User: The target is the PRC barrel domain of ribosome maturation factor RimM from Syntrophus aciditrophicus: GDEYYWRDLMGLQVVTEEGRFLGRIESIFPTGSNDVYVCAGGSREILLPAISDVILKIDLDKKEMVVRLLPGL

The starting binder is a nanobody: ELQLVESGGGLVQAGGSLTVSCAASGFTFSNVDTHWSRQAPGKERELVATIIGKSIKIYADTVKGRFTISRDNAKNTLYLQMNSLKPEDTAMYYCARENPSGIHGWYWGQGTQVTVSG

In silico complex, binder last:
Amino acid sequence: GDEYYWRDLMGLQVVTEEGRFLGRIESIFPTGSNDVYVCAGGSREILLPAISDVILKIDLDKKEMVVRLLPGL
Amino acid sequence: ELQLVESGGGLVQAGGSLTVSCAASGFTFSNVDTHWSRQAPGKERELVATIIGKSIKIYADTVKGRFTISRDNAKNTLYLQMNSLKPEDTAMYYCARENPSGIHGWYWGQGTQVTVSG
């Protein structure tokens, strides 16, 4: 169901709720609290904190991660 | 007053199983970001398993297929079921919960020691 590993997240297409492509997950780094997903390959590099306000859905069949860009992202 | 108390650690033989628990008081675990992390002597703390919001669970590759994180909202308790334990899993295990005040801090428990022999 909703269980994933770091390797499963690599290369996922990152889109907004509206479907706008932001890039792909290229790396993950820890911060001592939450992990941060590096989204690259789109118009700019975006550092996505792995928190519920940002990570909305992961779909491995579609190879897609749906995110919400909070102010300052 | 917010408090997280881990328990259930101990000495276990390699290949064995163990469940550690984290009881919360002063807040609920439902719909909040929570995780288990661990720190072995001489190493940096590493995140082992996390629940993001209601249902998204993410695991470190090092525990693939062996550990399961779960949350029992009725008991306000976070669990980590650890199977097929290896000596490399020896560490202090900490639960954590996202700070509800909206700053980038987390509440941490005191930890529970898991020691895997053999």
């Amino acid at each position: 169901g909703d269980e994933y590993y770091w390797r499963d997240l690599m290369g996922l297409q990152v889109v907004t709720e509206e479907g706008r492509f932001l890039g792909r997950i290229e790396s993950i780094f820890p911060t001592g609290s939450n992990d941060v997903y590096v989204c690259a390959g789109g118009s700019r590099e975006i550092l996505l904190p792995a928190i519920s306000d940002v990570i909305l859905k992961i779909d491995l069949d579609k190879k897609e991660m749906v995110v919400r860009l909070l102010p300052g992202l | 007053e917010l408090q997280l108390v881990e328990s259930g650690g101990g000495l276990v033989q390699a290949g064995g199983s163990l469940t550690v628990s984290c009881a919360a008081s002063g807040f609920t675990f439902s719909n909040v970001d929570t995780h288990w992390s661990r720190q072995a002597p001489g190493k940096e703390r590493e995140l082992v398993a996390t629940i993001i919001g209601k249902s998204i669970k993410i695991y470190a590759d090092t525990v693939k297929g062996r550990f399961t994180i779960s949350r029992d909202n009725a008991k306000n308790t976070l669990y980590l079921q650890m199977n097929s334990l290896k000596p490399e899993d020896t560490a202090m295990y900490y639960c954590a919960r996202e700070n509800p005040s909206g700053i980038h801090g987390w509440y941490w428990g005191q930890g529970t020691q898991v020691t895997v022999s053999g």

How does it sit?

Advisor: All structures and outcomes here come from computation, not from measurement. Numbering is sequential along each chain, without an antibody scheme.

In the binder's CDR2, Lys57 and Tyr59 pair backbone to backbone with the target stretch from Asp2 to Trp6, supported by framework residues Asp61, Lys64 and Gly65. Binder Asp33 in CDR1 and Ile52 in CDR2 meet target Ile51 and Ser52, while binder Trp106 in CDR3 rests against target Ser33.

User: What happens in the first round, with D33E, G53A and W106L?

Advisor: Binder Asp33 hydrogen-bonds to target Ser52, which binder Gly53 grazes, and binder Trp106 covers target Ser33. The variant ranks far worse. No reliable binding arrangement emerges; the longer glutamate may misplace the hydrogen-bonding group, but the edits cannot be separated.

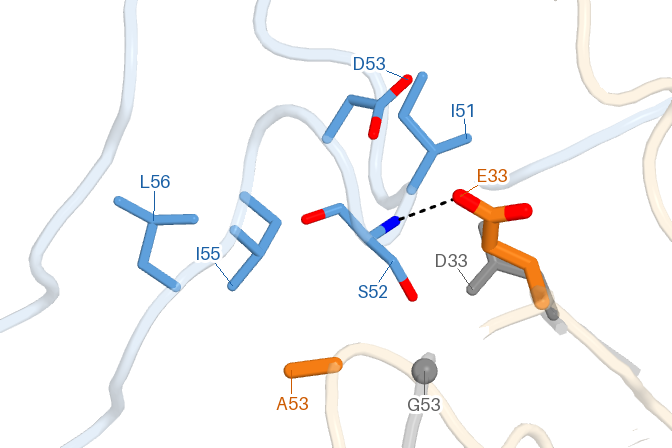
D33E and G53A near target Ile51, Ser52 and Asp53, with old side chains gray, new ones orange and target residues blue. Throughout, dashed lines are the polar contacts of just the one model drawn; some don't hold up in repeat predictions, and the text doesn't count them.

User: What about K54N, E98R and W106Y?

Advisor: Binder Lys54 in CDR2 and Glu98 in CDR3 have no steady partner, while Trp106 touches target Ser33. This design ranks better and becomes the running best. Arg98 packs against target Ile51 and forms a salt bridge with target Asp53, Tyr106 reaches target Ser33 and Asn34, and binder Asn54 remains free. Swapping negative for positive charge beside an aspartate plausibly helps, though that edit is not isolated.

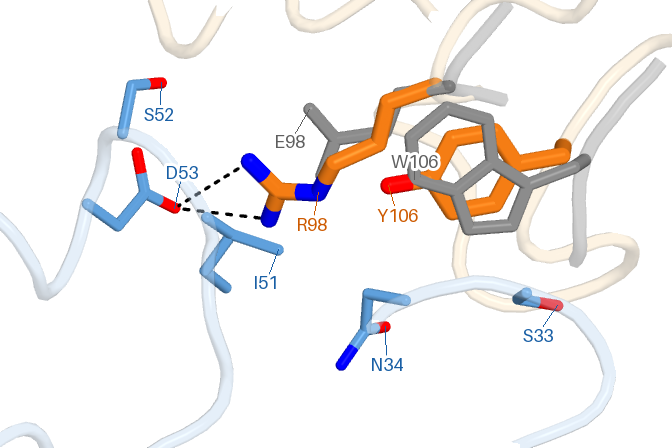
W106Y and E98R with target Ser33, Asn34, Ile51 and Asp53.

User: And I52V, I56Y and K57F, all in CDR2?

Advisor: Binder Ile52 contacts target Ala50 through Ser52, and Ile56 contacts target Tyr4. Besides its backbone pairing, binder Lys57 makes a salt bridge to target Glu3. The result ranks far lower, without a dependable placement. Phenylalanine cannot keep that bridge, and tyrosine may crowd the paired strands.

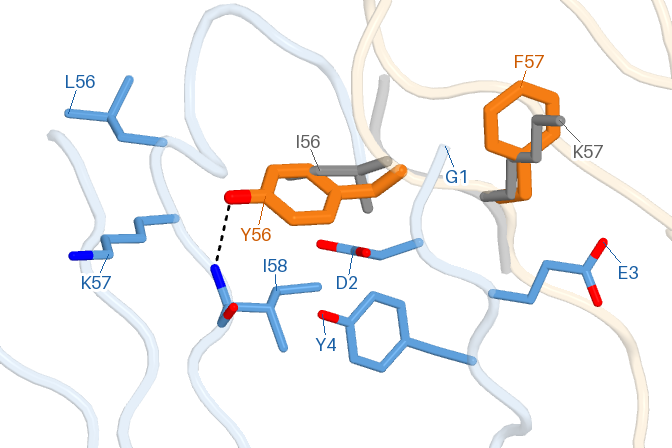
I56Y and K57F near target Asp2, Glu3 and Tyr4.

User: What does D33G do alone?

Advisor: Binder Asp33 lies against target Ile51 and hydrogen-bonds to the backbone and side chain of target Ser52. With glycine, the design is expected to be a weaker binder. Gly33 only brushes target Ala50 and Ile51. Elsewhere, binder Leu47 and Thr50 gain contact with target Trp6, but binder Lys57 loses its salt bridge and binder Asp61 its hydrogen bond to that tryptophan. The aspartate seems to help position the whole nanobody.

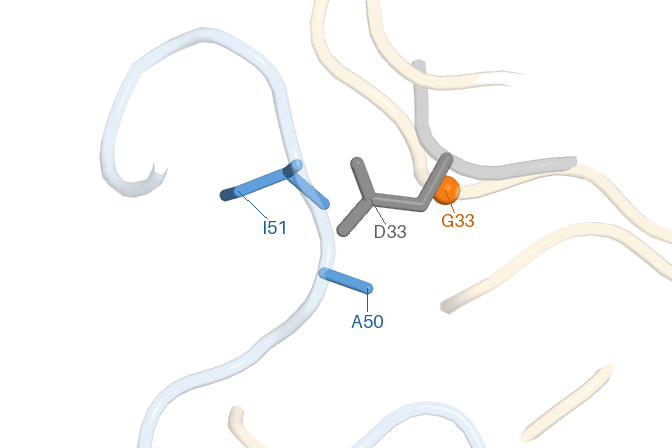
D33G beside target Ala50 and Ile51, with the old binder laid onto the new pose.

User: How do G53L, S55Y and Y59N fare?

Advisor: Binder Gly53 skims target Ser52, Ser55 hydrogen-bonds to target Asp2, and Tyr59 lies against target Glu3 and Tyr5. Together the edits rank far worse. The complex is too uncertain to read, though added bulk in the loop and loss of the ring at 59 could both matter.

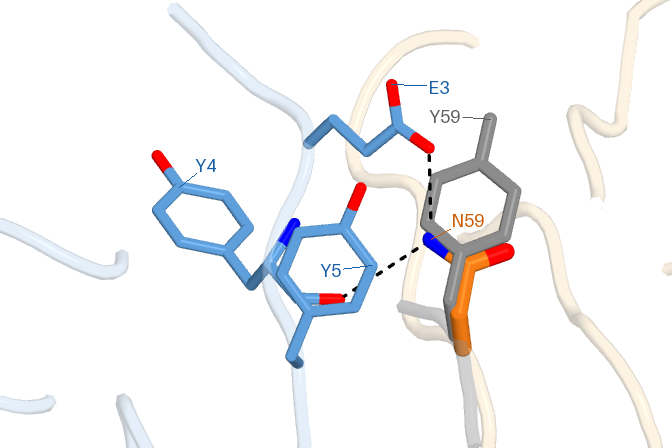
Y59N with target Glu3, Tyr4 and Tyr5.

User: What comes of D33S, K57R and R98V?

Advisor: Binder Asp33 bonds to target Ser52, while binder Lys57 and Arg98 pair with target Glu3 and Asp53, respectively. This combination ranks far lower and finds no convincing fit. Arginine preserves the charge at 57, so the losses at 33 and 98 are the likelier causes.

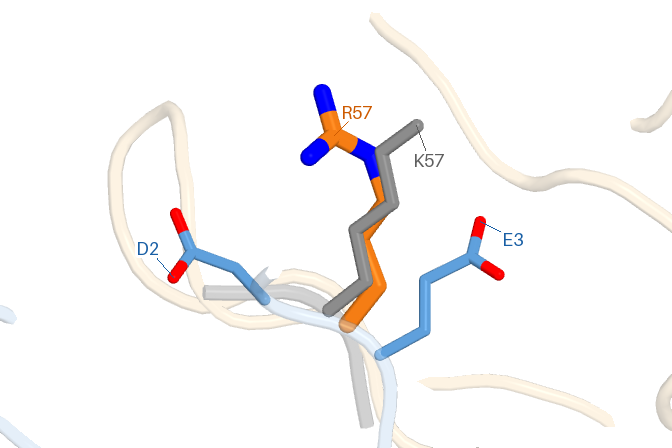
K57R beside target Asp2 and Glu3.

User: And I58F, R98S and Y106A?

Advisor: Binder Ile58 touches target Leu9, Arg98 meets target Ile51 and Asp53, and Tyr106 covers target Ser33 and Asn34. A much weaker binder is expected. Its contacts are unresolved, but shrinking both CDR3 side chains probably removes support, and phenylalanine may fit poorly at 58.

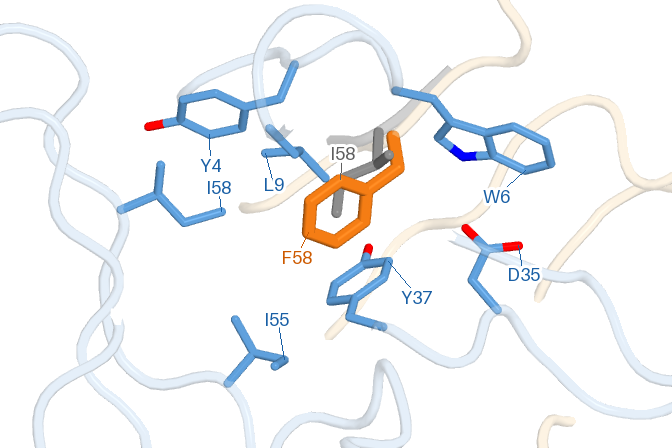
I58F among target Tyr4, Trp6, Leu9 and Tyr37.

User: How about G53H, I56L and Y106N?

Advisor: Binder Gly53 sits lightly by target Ser52, Ile56 against target Tyr4, and Tyr106 against target Ser33 and Asn34. The design ranks far worse, with no trustworthy pose. Histidine might strain the CDR2 turn, while asparagine offers less packing surface than tyrosine.

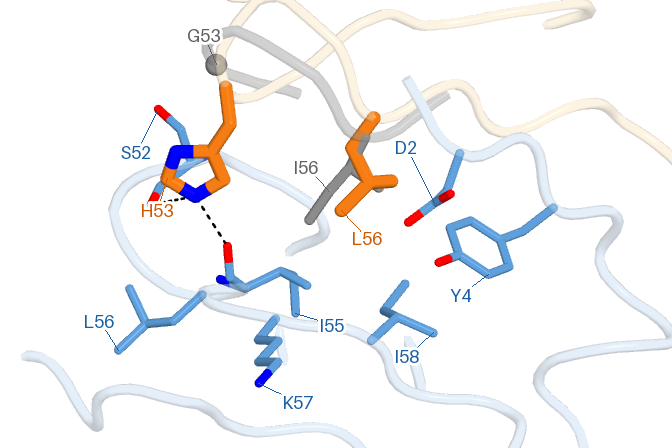
I56L and G53H near target Tyr4, Ser52 and Ile55.

User: What follows from D33L, S55K and Y59K?

Advisor: Binder Asp33 and Ser55 hydrogen-bond to target Ser52 and Asp2, respectively, and Tyr59 rests on target Glu3 and Tyr5. This set ranks far lower and cannot be placed with confidence. Leucine's side chain cannot make the aspartate's hydrogen bonds, which may be part of the cause.

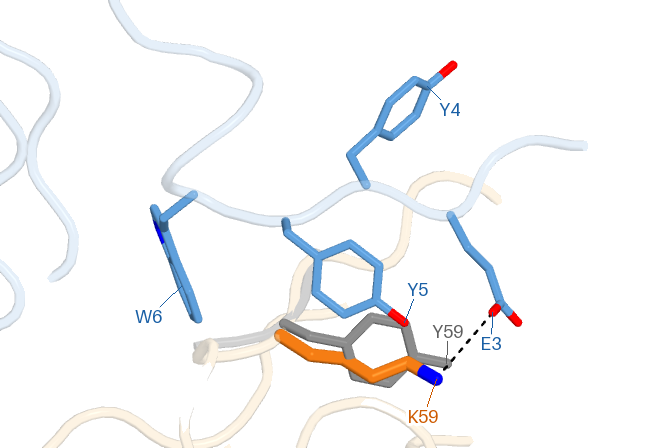
Y59K alongside target Glu3, Tyr4, Tyr5 and Trp6.

User: And I52F, G53N and Y59G?

Advisor: Binder Ile52 covers target Ala50 through Ser52, with its neighbour Gly53 close by, and Tyr59 runs along target Glu3 through Trp6. The variant ranks far worse. No clear interface is predicted; a ring at 52 could be too bulky, and glycine at 59 could loosen the strand.

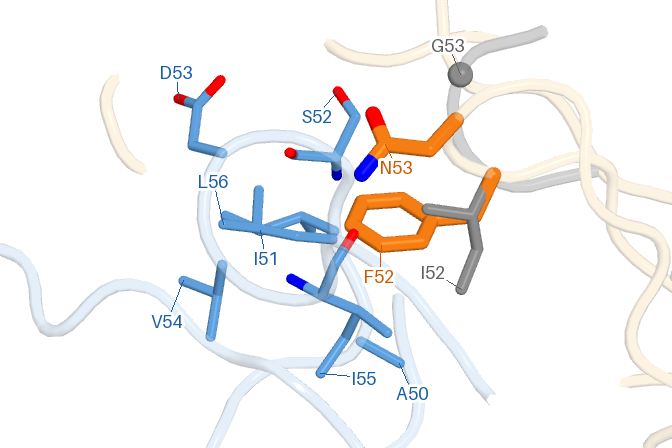
I52F and G53N near target Ala50, Ile51 and Ser52, with the variant laid onto the earlier design's pose.

User: What does I52L do alone?

Advisor: Binder Ile52 touches target Ala50, Ile51 and Ser52. Leucine ranks higher and joins the running best. It keeps contact with target Ile51 and Ser52, and binder Asn54 gains a hydrogen bond to the backbone of target Ile55, although binder Ile58 eases off target Leu9. Moving the side chain's branch farther from the backbone may let the loop settle closer.

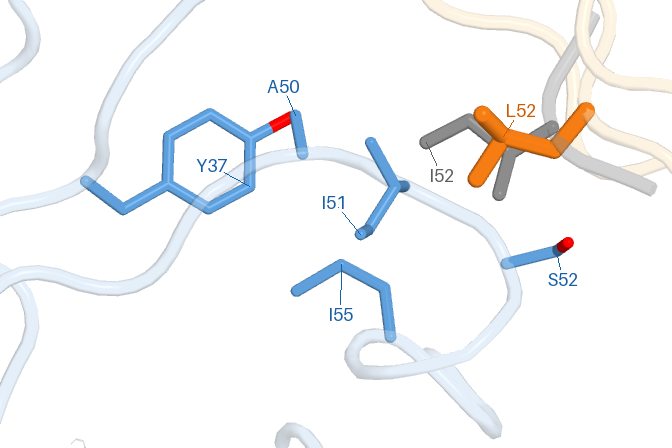
I52L with target Ala50, Ile51, Ser52 and Ile55.

User: And H104Y, in CDR3?

Advisor: Binder His104 has no lasting contact with the target. The design ranks about the same, so the edit is not carried forward. Tyrosine finds no steady partner either, which probably explains the tie.

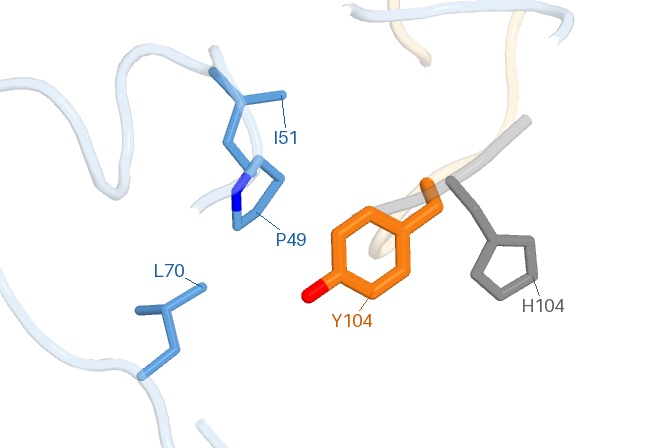
H104Y near target Pro49, Ile51 and Leu70.

User: What about I58V, Y59K and R98H?

Advisor: Binder Ile58 now only grazes target Tyr4, Trp6, Leu9 and Tyr37. Binder Tyr59 pairs with the backbone of target Tyr4 and Trp6, and Arg98 bridges to target Asp53. This round ranks worse.

Val58 stays in light contact. Lys59 forms a salt bridge with target Glu3 and hydrogen-bonds to target Tyr4 and Tyr5, but lacks the backbone bond to target Trp6. His98 touches target Ile51 without the salt bridge, and binder Asn54 loses its hydrogen bond. The new contacts apparently fail to repay those losses.

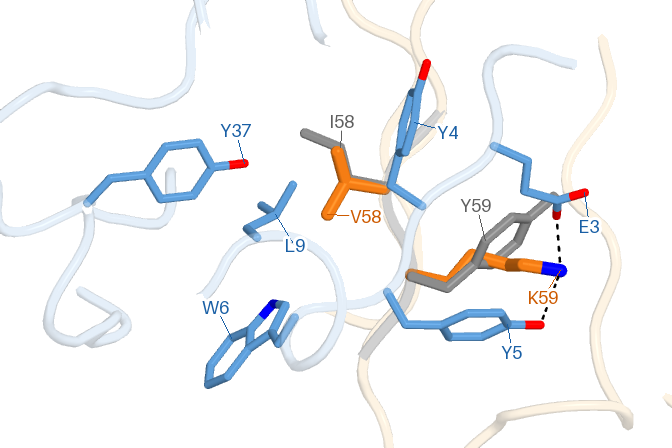
Y59K and I58V with target Glu3, Tyr4, Tyr5 and Trp6.

User: How do T34M, L52I and G102T fare?

Advisor: Binder Thr34 in CDR1 and Gly102 in CDR3 lack steady contacts, while Leu52 rests on target Ile51 and Ser52. The design ranks far lower, and its placement is uncertain. Isoleucine at 52 supports an interface in earlier designs, so suspicion falls on the other edits or the combination, perhaps through altered loop shape.

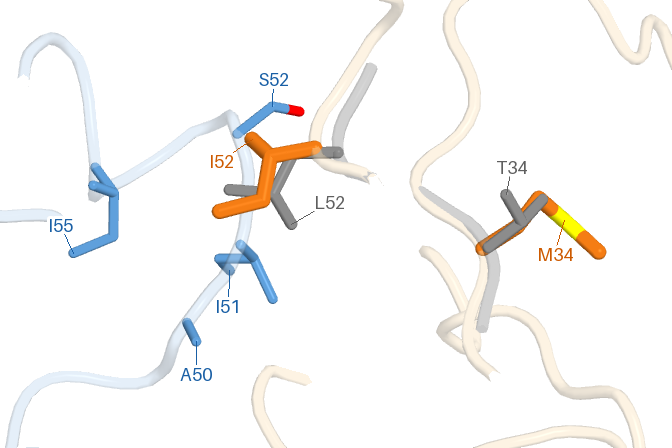
L52I and T34M near target Ala50, Ile51 and Ser52.

User: What does G53D do alone?

Advisor: Binder Gly53 just reaches target Ser52. The edit is expected to give a weaker binder. The new aspartate adds no firm contact, and binder Asp33 loses its packing against target Ile51. The turn may prefer glycine's small size and flexibility, which would fit the lower ranking of every variant that replaces it.

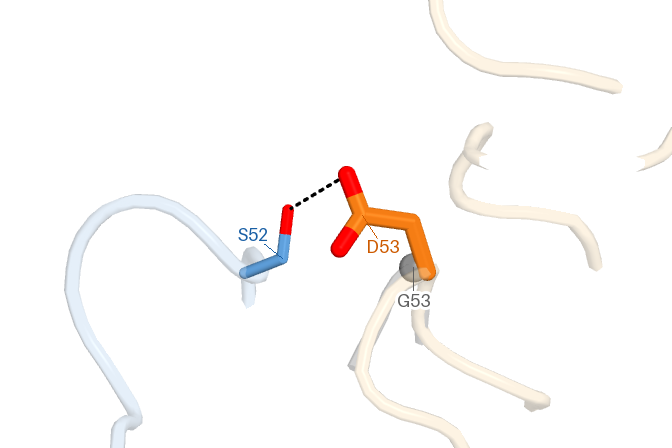
G53D beside target Ser52.

User: And G53L, I56G and Y59R?

Advisor: Binder Gly53 borders target Ser52, Ile56 meets target Tyr4, and Tyr59 meets target Glu3 and Tyr5. These edits rank far worse, leaving no reliable model of the complex. They probably disturb the turn and strip packing from CDR2 at once.

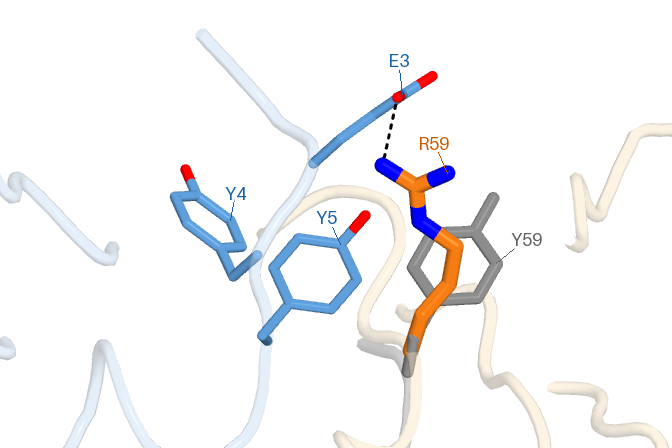
Y59R with target Glu3, Tyr4 and Tyr5.

User: What happens with D33Q, I58V and Y59S?

Advisor: Binder Asp33 bonds to target Ser52, binder Ile58 lies loosely near target Leu9, and Tyr59 covers target Glu3 and Tyr5. The variant ranks far lower, with no settled orientation. An earlier design keeps its interface with Val58, so changing 33 and 59 together is the more plausible cause.

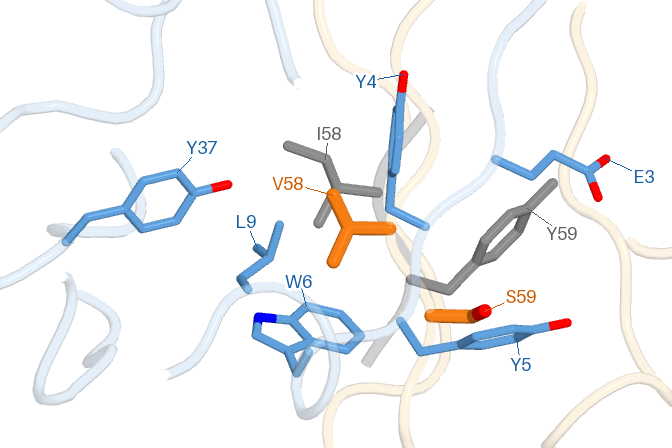
Y59S and I58V near target Glu3, Tyr5, Trp6 and Leu9.

User: How about F29V, G102E and H104Y?

Advisor: Binder Phe29 in CDR1 and Gly102 and His104 in CDR3 all lack steady target contacts. This design ranks better and becomes the running best. Tyr104 now packs against target Thr31, Asn34, Val36 and Pro49. Target Asn34 also gains packing from binder Leu47 and a hydrogen bond from binder Tyr106, while binder His35 loses its bond to target Ser33.

Binder Val29 and Glu102 have no steady partners. Since H104Y alone makes little difference, one or both may act indirectly, helping CDR3 bring the ring to the target.

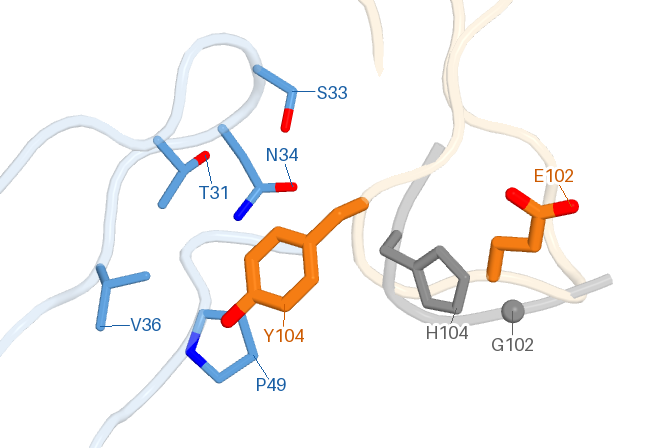
H104Y and G102E with target Thr31, Asn34, Val36 and Pro49.

User: And Y104F?

Advisor: Binder Tyr104 lies on target Thr31, Asn34, Val36 and Pro49. The ranking is essentially unchanged, and tyrosine stays. Phenylalanine keeps those contacts except the proline, suggesting that the ring matters more than its hydroxyl.

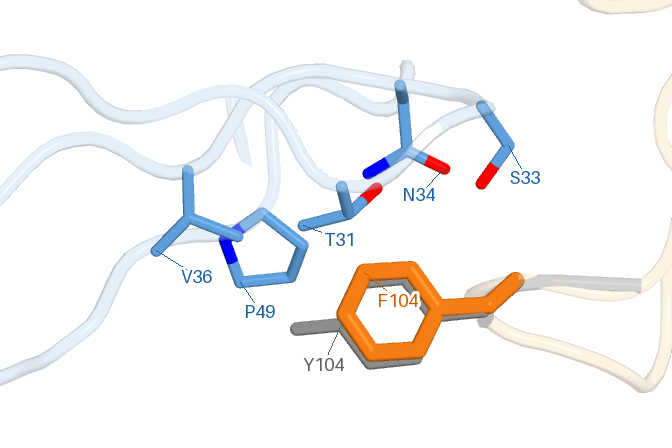
Y104F with target Thr31, Asn34, Val36 and Pro49.

User: Which design is best overall?

Advisor: It carries F29V, I52L, K54N, E98R, G102E, H104Y and W106Y, ranks far higher than the start, and has a confidently predicted interface.

Its sequence is: ELQLVESGGGLVQAGGSLTVSCAASGFTVSNVDTHWSRQAPGKERELVATILGNSIKIYADTVKGRFTISRDNAKNTLYLQMNSLKPEDTAMYYCARRNPSEIYGYYWGQGTQVTVSG

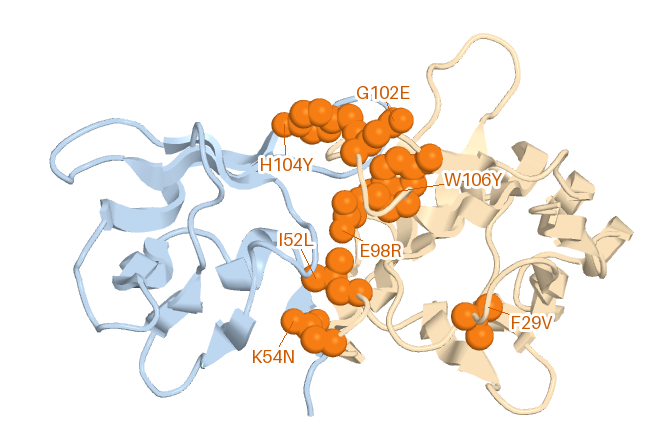
The whole final complex, with the target pale blue, the binder pale orange and side chains that differ from the start as orange spheres.

User: What does this target want from a binder?

Advisor: The predictions favor a CDR2 strand paired with target Asp2 through Trp6, with binder Ile56 against target Tyr4, binder Lys57 opposite target Glu3, and the ring of binder Tyr59 on target Tyr5. Around target Ile51 through Ile55, they favor binder Asp33 and Asn54 for hydrogen bonds, Leu52 for aliphatic packing, and Arg98 for positive charge beside target Asp53. Near target Asn34, they favor aromatic rings at binder positions 104 and 106, with tyrosine or phenylalanine serving at 104 in the presence of Val29 and Glu102.

The clearest things to avoid in the binder are removing the Asp33 side chain and putting aspartate in place of Gly53. Combinations that replace binder Ile56, Lys57, Tyr59 or Arg98 also rank lower, though each edit's share of the loss remains uncertain.